# Nanobody replacements against a bacterial methionine–tRNA ligase

An arginine on a surface loop is the most distinctive residue of this site on bacterial methionine–tRNA ligase, the enzyme that attaches methionine to its tRNA. The structures and outcomes described here were all predicted by computation, and none was measured.

Target sequence: MINYDDFSKIEVKIGKVINAEKVPETDKLLKLEVDFGEETNRTIVSGIAHAINTEDIIGKEVPFVVNLEPRTIRGIESRGMIMVAIDAEENPVLLNPSKEVPPGSLVR

Starting nanobody (VHH): EVKLVESGGGLVQPGGSLRLSCAASGSLFSSLIIGWYRQTPGKQRDLVADIDSSGGTYYGDSVKGRFTISRDNTKNTVYLQMNSLKPEDTAVYYCYGFREFFGQYWGQGTQVTVSS

Predicted complex (target, then binder):
Amino acid sequence: MINYDDFSKIEVKIGKVINAEKVPETDKLLKLEVDFGEETNRTIVSGIAHAINTEDIIGKEVPFVVNLEPRTIRGIESRGMIMVAIDAEENPVLLNPSKEVPPGSLVR
Amino acid sequence: EVKLVESGGGLVQPGGSLRLSCAASGSLFSSLIIGWYRQTPGKQRDLVADIDSSGGTYYGDSVKGRFTISRDNTKNTVYLQMNSLKPEDTAVYYCYGFREFFGQYWGQGTQVTVSS
Repeated sequence: MINYDDFSKIEVKIGKVINAEKVPETDKLLKLEVDFGEETNRTIVSGIAHAINTEDIIGKEVPFVVNLEPRTIRGIESRGMIMVAIDAEENPVLLNPSKEVPPGSLVR
Repeated sequence: EVKLVESGGGLVQPGGSLRLSCAASGSLFSSLIIGWYRQTPGKQRDLVADIDSSGGTYYGDSVKGRFTISRDNTKNTVYLQMNSLKPEDTAVYYCYGFREFFGQYWGQGTQVTVSS
């Protein structure tokens, strides 16, 4: 079990996906450009390409963990992690707000 | 659940070679990104190399062209062939496994020492 202090360490925000493209020479990675209402968009690399096409996610609002340590993946710095539902076949399924919210809105 | 066990470390002269192995237990091996980080005293762990479930590889700049990572899914094992070793490669090498959305896993580390 975790306590409230543990939970409060995780920052989750709604990001609007401005662009998505497959990472070359991979079968699962998308490079996302995501608007969080910051001065510039963030680049986030996500292992969802096997289940989610670029056209299915561009323009969508989805939740992201935004305070992970950045990782470099295939030479791309990734500054967050998309949050998804995992179906019975262990495929990622997008989560969306039931109505549009400002990019950068908190998820609590 | 997933347990990562490294082997193959040791003492070697500059210009020499070593081969590290990382054996993974558990049914999830084929879905992991597996590789190595290394750490010297007083420094952060640096990514050395990794290999994804499809066989795609990535190498840190300091080891590119000298190290080769490979994957044998029938033995649930990942290999790091380290050639042309330099004193700067001296570190503890940690096997690292990652499955996005499910977790990350670390081995106990194996010492590699490159010294004349």

Numbering runs sequentially along each chain, without an antibody scheme. That arginine, the target's Arg74, initially formed salt bridges with the nanobody's Asp50 and Asp52, hydrogen-bonded to the backbone of Gly56 and Thr57, and lay against Tyr58, all in CDR2. CDR3 covered an adjoining surface.

Each variant was made from, and compared with, the best design so far, called the parent sequence. Replaced residues always belong to the nanobody, and their contact partners to the target.

## 1. Glu100Leu

Glu100, in CDR3, rested against the target's Ser46 and Gly47 and hydrogen-bonded to the Gly47 backbone. With leucine there, predicted binding was weaker, and the parent sequence stayed. The complex could not be modelled with confidence. Leucine has neither charge nor a hydrogen-bonding side chain, which probably suited this polar spot poorly.

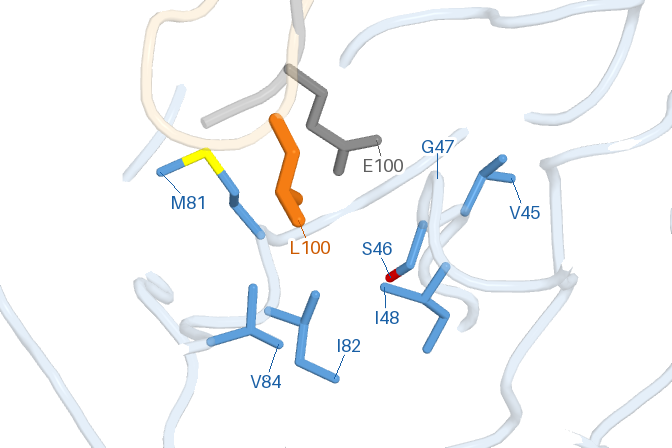
Glu100Leu beside the target's Ser46 and Gly47, with the old side chain gray, the new one orange and target residues blue. Only one of the repeated predictions is pictured each time, with dashes for its possible hydrogen bonds; only those that persist from model to model count as bonds in the text.

## 2. Thr57Gln

Thr57, in CDR2, hydrogen-bonded to the target's Arg74 through its backbone. Glutamine left predicted binding about the same and was not adopted. It only grazed Arg74, suggesting that this one contact was dispensable.

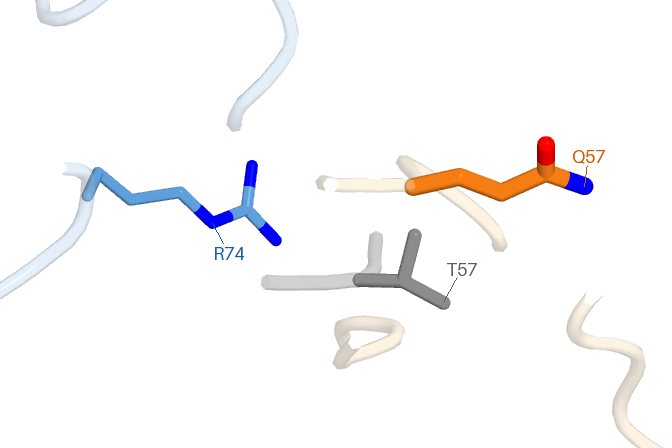
Thr57Gln near the target's Arg74.

## 3. Glu100Asp

This replacement shortened the acid lying against the target's Ser46 and Gly47. Predicted binding hardly moved, so glutamate remained. Aspartate kept the Gly47 hydrogen bond, lost Ser46 and formed a salt bridge with Arg71, while the nanobody's Asp52 lost its bridge to Arg74. The gains and losses may have balanced.

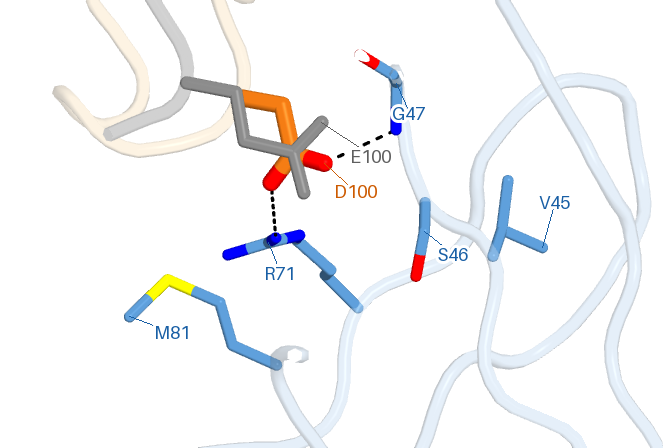
Glu100Asp with the target's Ser46, Gly47 and Arg71.

## 4. Glu100Thr

Threonine took the place of the same glutamate, removing the carboxylate beside the target's Ser46 and Gly47. The variant was predicted to bind more weakly and was dropped. No reliable binding arrangement emerged, so a short, neutral polar side chain apparently could not stand in for an acid.

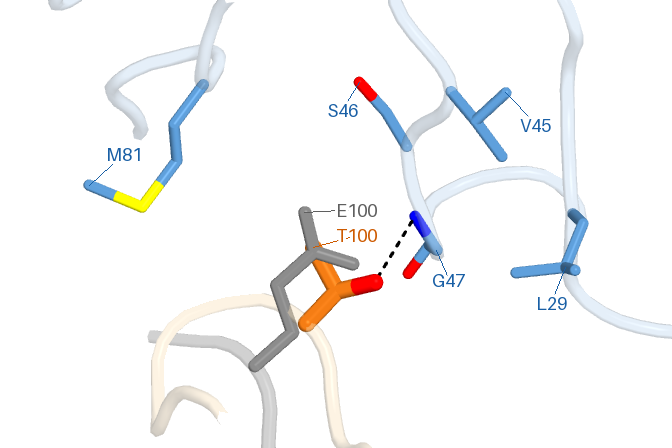
Glu100Thr near the target's Val45, Ser46 and Gly47.

## 5. Phe101Ile

Phe101, in CDR3, sat in a hydrophobic patch formed by the target's Ile48, Ile82, Val84, Ile86 and Pro92. Isoleucine gave weaker predicted binding, and phenylalanine stayed. The nanobody's placement became uncertain, perhaps because a smaller, branched side chain could not span the patch as a flat ring did.

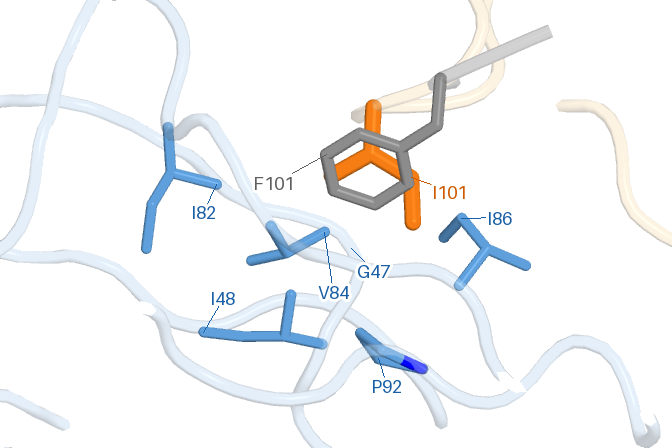
Phe101Ile among the target's Ile48, Ile82, Val84, Ile86 and Pro92.

## 6. Ile33Tyr, Tyr58Trp, Tyr96Met and Gln104Ser

Ile33 in CDR1 and Gln104 in CDR3 had no consistent target contact. Tyr58 in CDR2 lay against the target's Arg74 and Gly75, and Tyr96 in CDR3 brushed Arg71. Together, the four replacements made predicted binding stronger, and this variant became the parent sequence.

Tyr33 reached Ile73 and hydrogen-bonded to the Arg74 backbone, while Trp58 still covered Arg74 and Gly75. Met96 and Ser104 made no lasting contact, but the nanobody's framework Leu47 now met target residues 72 to 74. Fuller enclosure of the arginine loop was a plausible cause, although no single replacement could be credited.

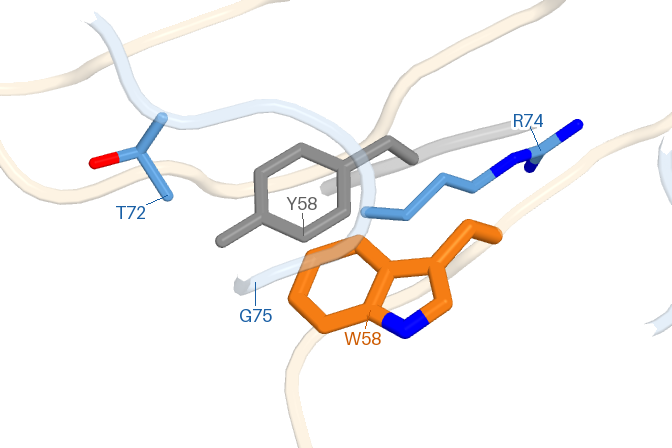
Tyr58Trp beside the target's Thr72, Arg74 and Gly75.

## 7. Glu100Leu

In the new parent sequence, Glu100 touched the target's Ser46 and Gly47 and formed a salt bridge with Arg71. Leucine again weakened predicted binding and was rejected. There was no dependable model of the complex; the added contacts around Arg74 apparently did not make up for losing the acid.

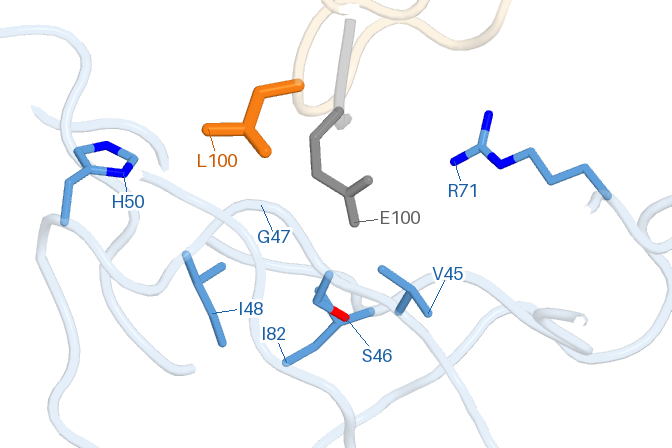
Glu100Leu with the target's Ser46, Gly47 and Arg71.

## 8. Thr57Glu and Phe98Tyr

Thr57 contacted the target's Arg74 through its backbone, and Phe98, in CDR3, leaned on Arg71 and Ile73. Predicted binding was essentially unchanged, and neither replacement was kept. Glu57 preserved the backbone bond, which needs no particular side chain. Tyr98 kept both contacts and added a hydrogen bond to Arg71, which may have been worth little more than a bond to water.

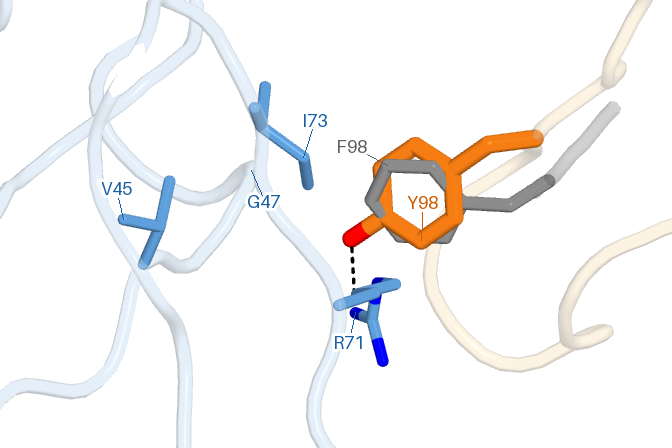
Phe98Tyr against the target's Arg71 and Ile73.

## 9. Phe101Tyr

Here a hydroxyl was added to the ring occupying the target's hydrophobic patch. It made no appreciable difference to predicted binding, so the parent sequence stood. Tyrosine retained Ile48, Val84, Ile86 and Pro92, lost Ile82 and hydrogen-bonded to the Gly47 backbone. Set beside the isoleucine result, this suggested that the aromatic ring was what mattered.

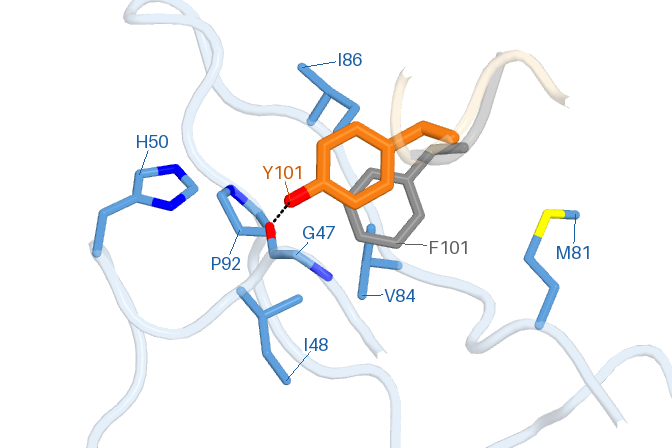
Phe101Tyr with the target's Gly47, Ile48, Val84, Ile86 and Pro92.

## 10. Met96Tyr

Met96, which had no regular target contact, was returned to tyrosine. Predicted binding stayed level, and methionine was retained. Tyr96 only skimmed the target's Arg71, and several contacts shifted elsewhere. Position 96 had therefore probably contributed little to the gain in variant 6.

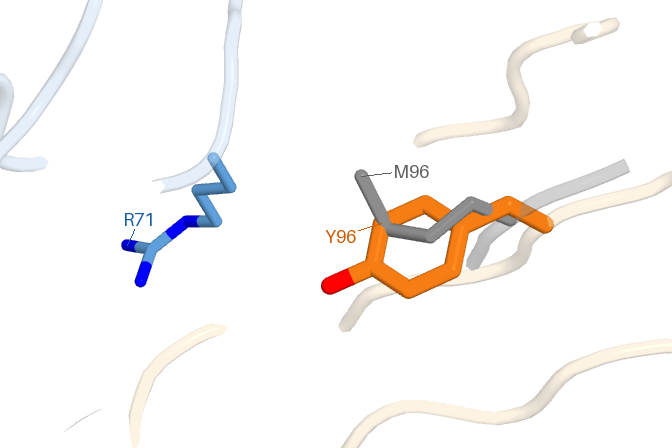
Met96Tyr near the target's Arg71.

## 11. Glu100Asp

The glutamate touching the target's Ser46, Gly47 and Arg71 was shortened in this parent sequence too. The outcome was similar predicted binding, and Glu100 stayed. Aspartate touched only Gly47, while the nanobody's Ser53 gained a hydrogen bond to Asp27 and Phe101 reached Gly47. Either acid thus seemed acceptable, even without a salt bridge to Arg71.

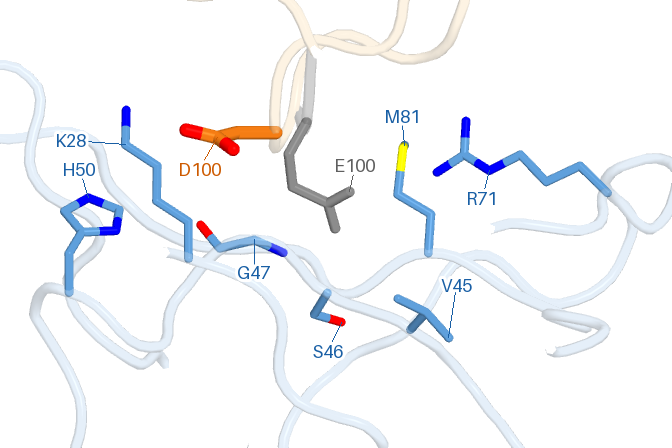
Glu100Asp near the target's Ser46, Gly47 and Arg71.

## 12. Gly56Asp, Trp58Asp, Phe98Tyr and Phe101Val

Gly56 and Trp58 held the target's Arg74 loop, Phe98 touched Arg71 and Ile73, and Phe101 filled the hydrophobic patch. Predicted binding was far weaker with these replacements, and all were discarded. The complex had no trustworthy geometry. Removing rings at both 58 and 101 was a likely cause, though losing the flexible glycine could also have mattered. Tyr98 had been tolerated in variant 8.

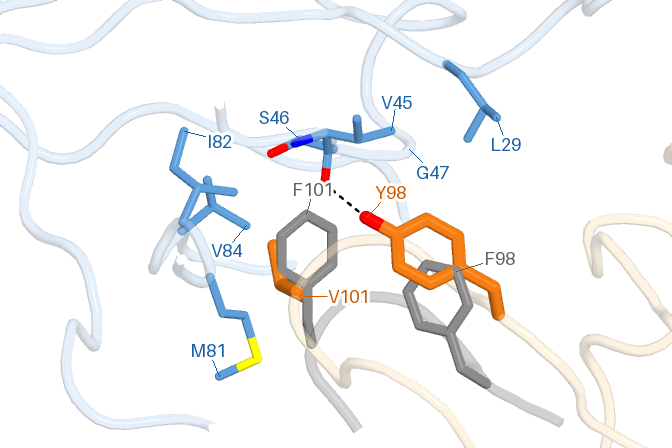
Phe101Val and Phe98Tyr near the target's Leu29, Gly47, Ile82 and Val84.

## 13. Ser54Gly and Phe98Trp

Ser54, in CDR2, hydrogen-bonded to the target's Asp27, and Phe98 lay against Arg71 and Ile73. Stronger predicted binding made this pair part of the parent sequence.

Trp98 kept both contacts and extended to Leu29, while Gly54 touched Asp27 only lightly. Elsewhere in the nanobody, Tyr33 settled against Arg74, and Asp52 and Glu100 gained hydrogen bonds to the backbone of Asp27 and Gly47, respectively. Salt bridges from Arg99 to the target's Glu90 and from Glu100 to Arg71 disappeared. The larger ring may have buried more nonpolar surface and glycine may have let CDR2 adjust, but their effects were not separated.

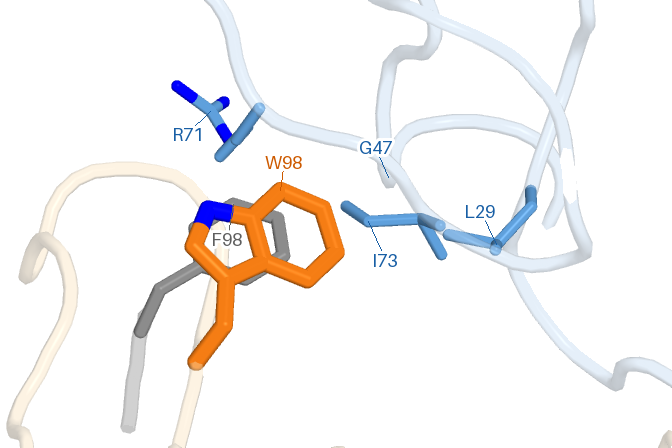
Phe98Trp among the target's Leu29, Arg71 and Ile73.

## 14. Phe102Glu

Phe102, in CDR3, had no persistent contact with the target. Glutamate strengthened predicted binding and was carried forward. It made only a glancing contact with Arg71, too little to explain the result. Longer-range attraction to that arginine was one possibility.

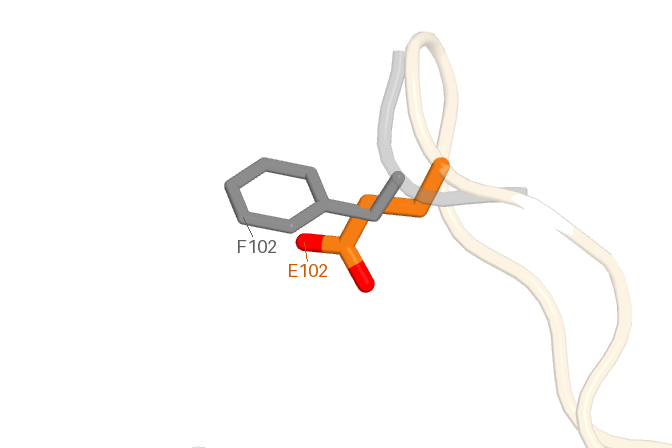
Phe102Glu, with no target residue close enough to be drawn.

## 15. Glu100Leu

Glu100 now rested on the target's Ser46 and Gly47 and hydrogen-bonded to the Gly47 backbone. With leucine, predicted binding was much weaker, and the parent sequence was kept. Leu100 touched Gly47 and His50 but made no hydrogen bond. In CDR2, Asp52 and Gly54 lost their hold on the target's Thr26 and Asp27, although Asp52 regained its Arg74 salt bridge. The acid may therefore have helped position the whole nanobody.

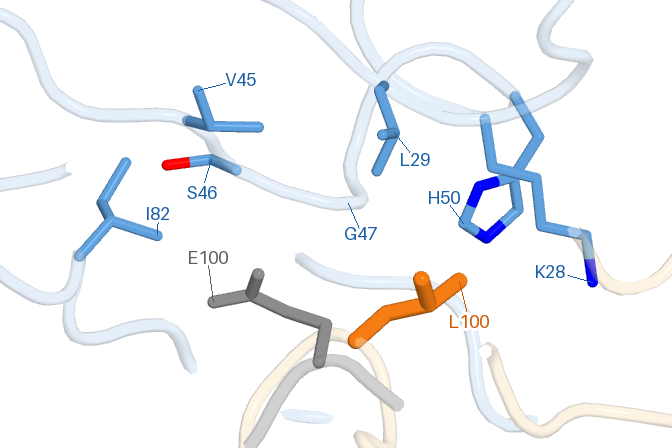
Glu100Leu beside the target's Ser46, Gly47 and His50.

## 16. Asp52Glu, Thr57Ile, Trp58Tyr and Glu100Ser

Asp52 touched the target's Thr26 and bonded to the Asp27 backbone, despite the nearby like charge. Thr57 and Trp58 hydrogen-bonded to Arg74, and Glu100 to Gly47. This variant showed far weaker predicted binding and was set aside.

Glu52 pressed against the acidic Asp27, Ile57 kept its backbone bond, and Tyr58 still covered Arg74 but lacked tryptophan's hydrogen bond. Ser100 preserved the Gly47 bond while losing Ser46. Losing the charge at 100 fitted the earlier results, but repulsion at 52 or the smaller ring at 58 could have shared the blame.

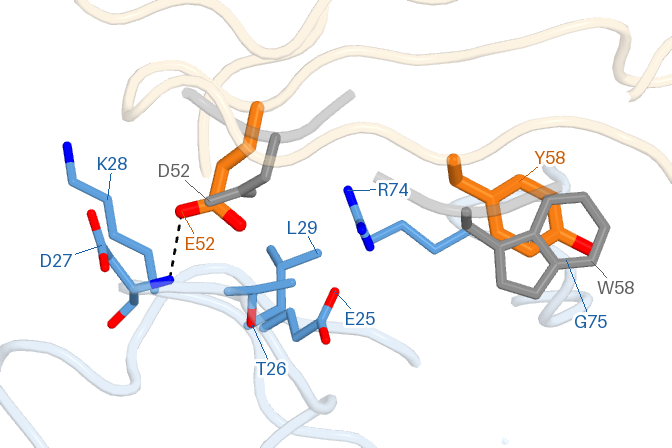
Asp52Glu and Trp58Tyr with the target's Thr26, Asp27, Arg74 and Gly75.

## 17. Asp50Glu, Thr57Ile, Trp98Ile and Phe101Pro

Asp50 held the target's Arg74 through a salt bridge and a hydrogen bond, and Thr57 bonded to it too. Trp98 covered Leu29, Arg71 and Ile73, and Phe101 covered Ile82, Val84 and Ile86. Predicted binding became much weaker, leaving the parent sequence in place. No convincing complex was obtained. Losing both CDR3 rings probably removed much of the hydrophobic contact, while proline and the longer acid may each have disturbed the fit.

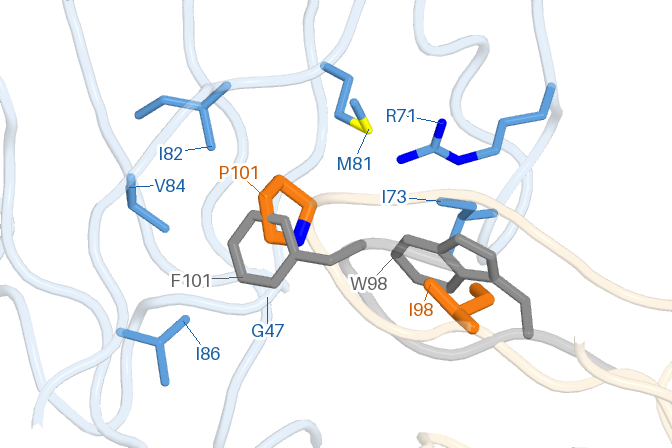
Phe101Pro and Trp98Ile near the target's Arg71, Ile73, Ile82, Val84 and Ile86.

## The final design and what the target favored

The best design was variant 14, carrying Ile33Tyr, Ser54Gly, Tyr58Trp, Tyr96Met, Phe98Trp, Phe102Glu and Gln104Ser. Its predicted binding was far stronger than that of the starting nanobody, with moderate confidence in the modelled interface.

Final sequence: EVKLVESGGGLVQPGGSLRLSCAASGSLFSSLYIGWYRQTPGKQRDLVADIDSGGGTWYGDSVKGRFTISRDNTKNTVYLQMNSLKPEDTAVYYCMGWREFEGSYWGQGTQVTVSS

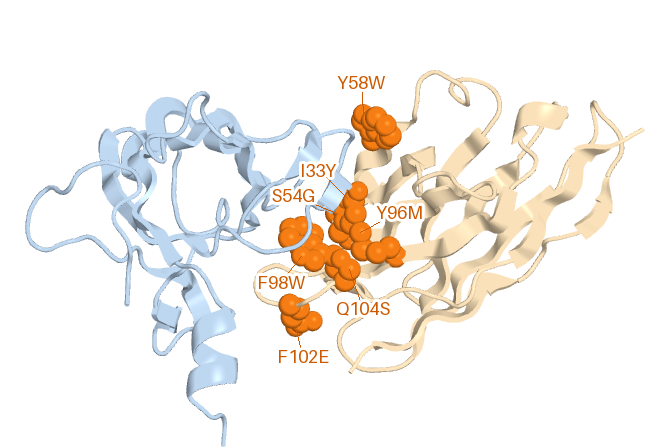
The final complex, with the target pale blue, the nanobody pale orange and side chains that differ from the start as orange spheres.

The predictions favored surrounding the target's Arg74 loop with an acid at nanobody position 50, aromatic rings at 33 and 58, backbone contacts from 56 and 57, and support from framework Tyr37 and Leu47. They also favored tryptophan at 98, across the target's Leu29, Arg71 and Ile73, together with glycine at 54. These preferences came from modelled contacts and combined replacements.

Single replacements gave firmer guidance: glutamate or aspartate at 100 beside the target's Gly47, phenylalanine or tyrosine at 101 in the hydrophobic patch, and glutamate over phenylalanine at 102. Positions 57 and 96 tolerated change, and an extra hydrogen bond or salt bridge did not by itself ensure stronger predicted binding. The changes to avoid, by these predictions, were neutral side chains at 100, smaller aliphatic ones at 101, and combinations that stripped several aromatic rings from the interface.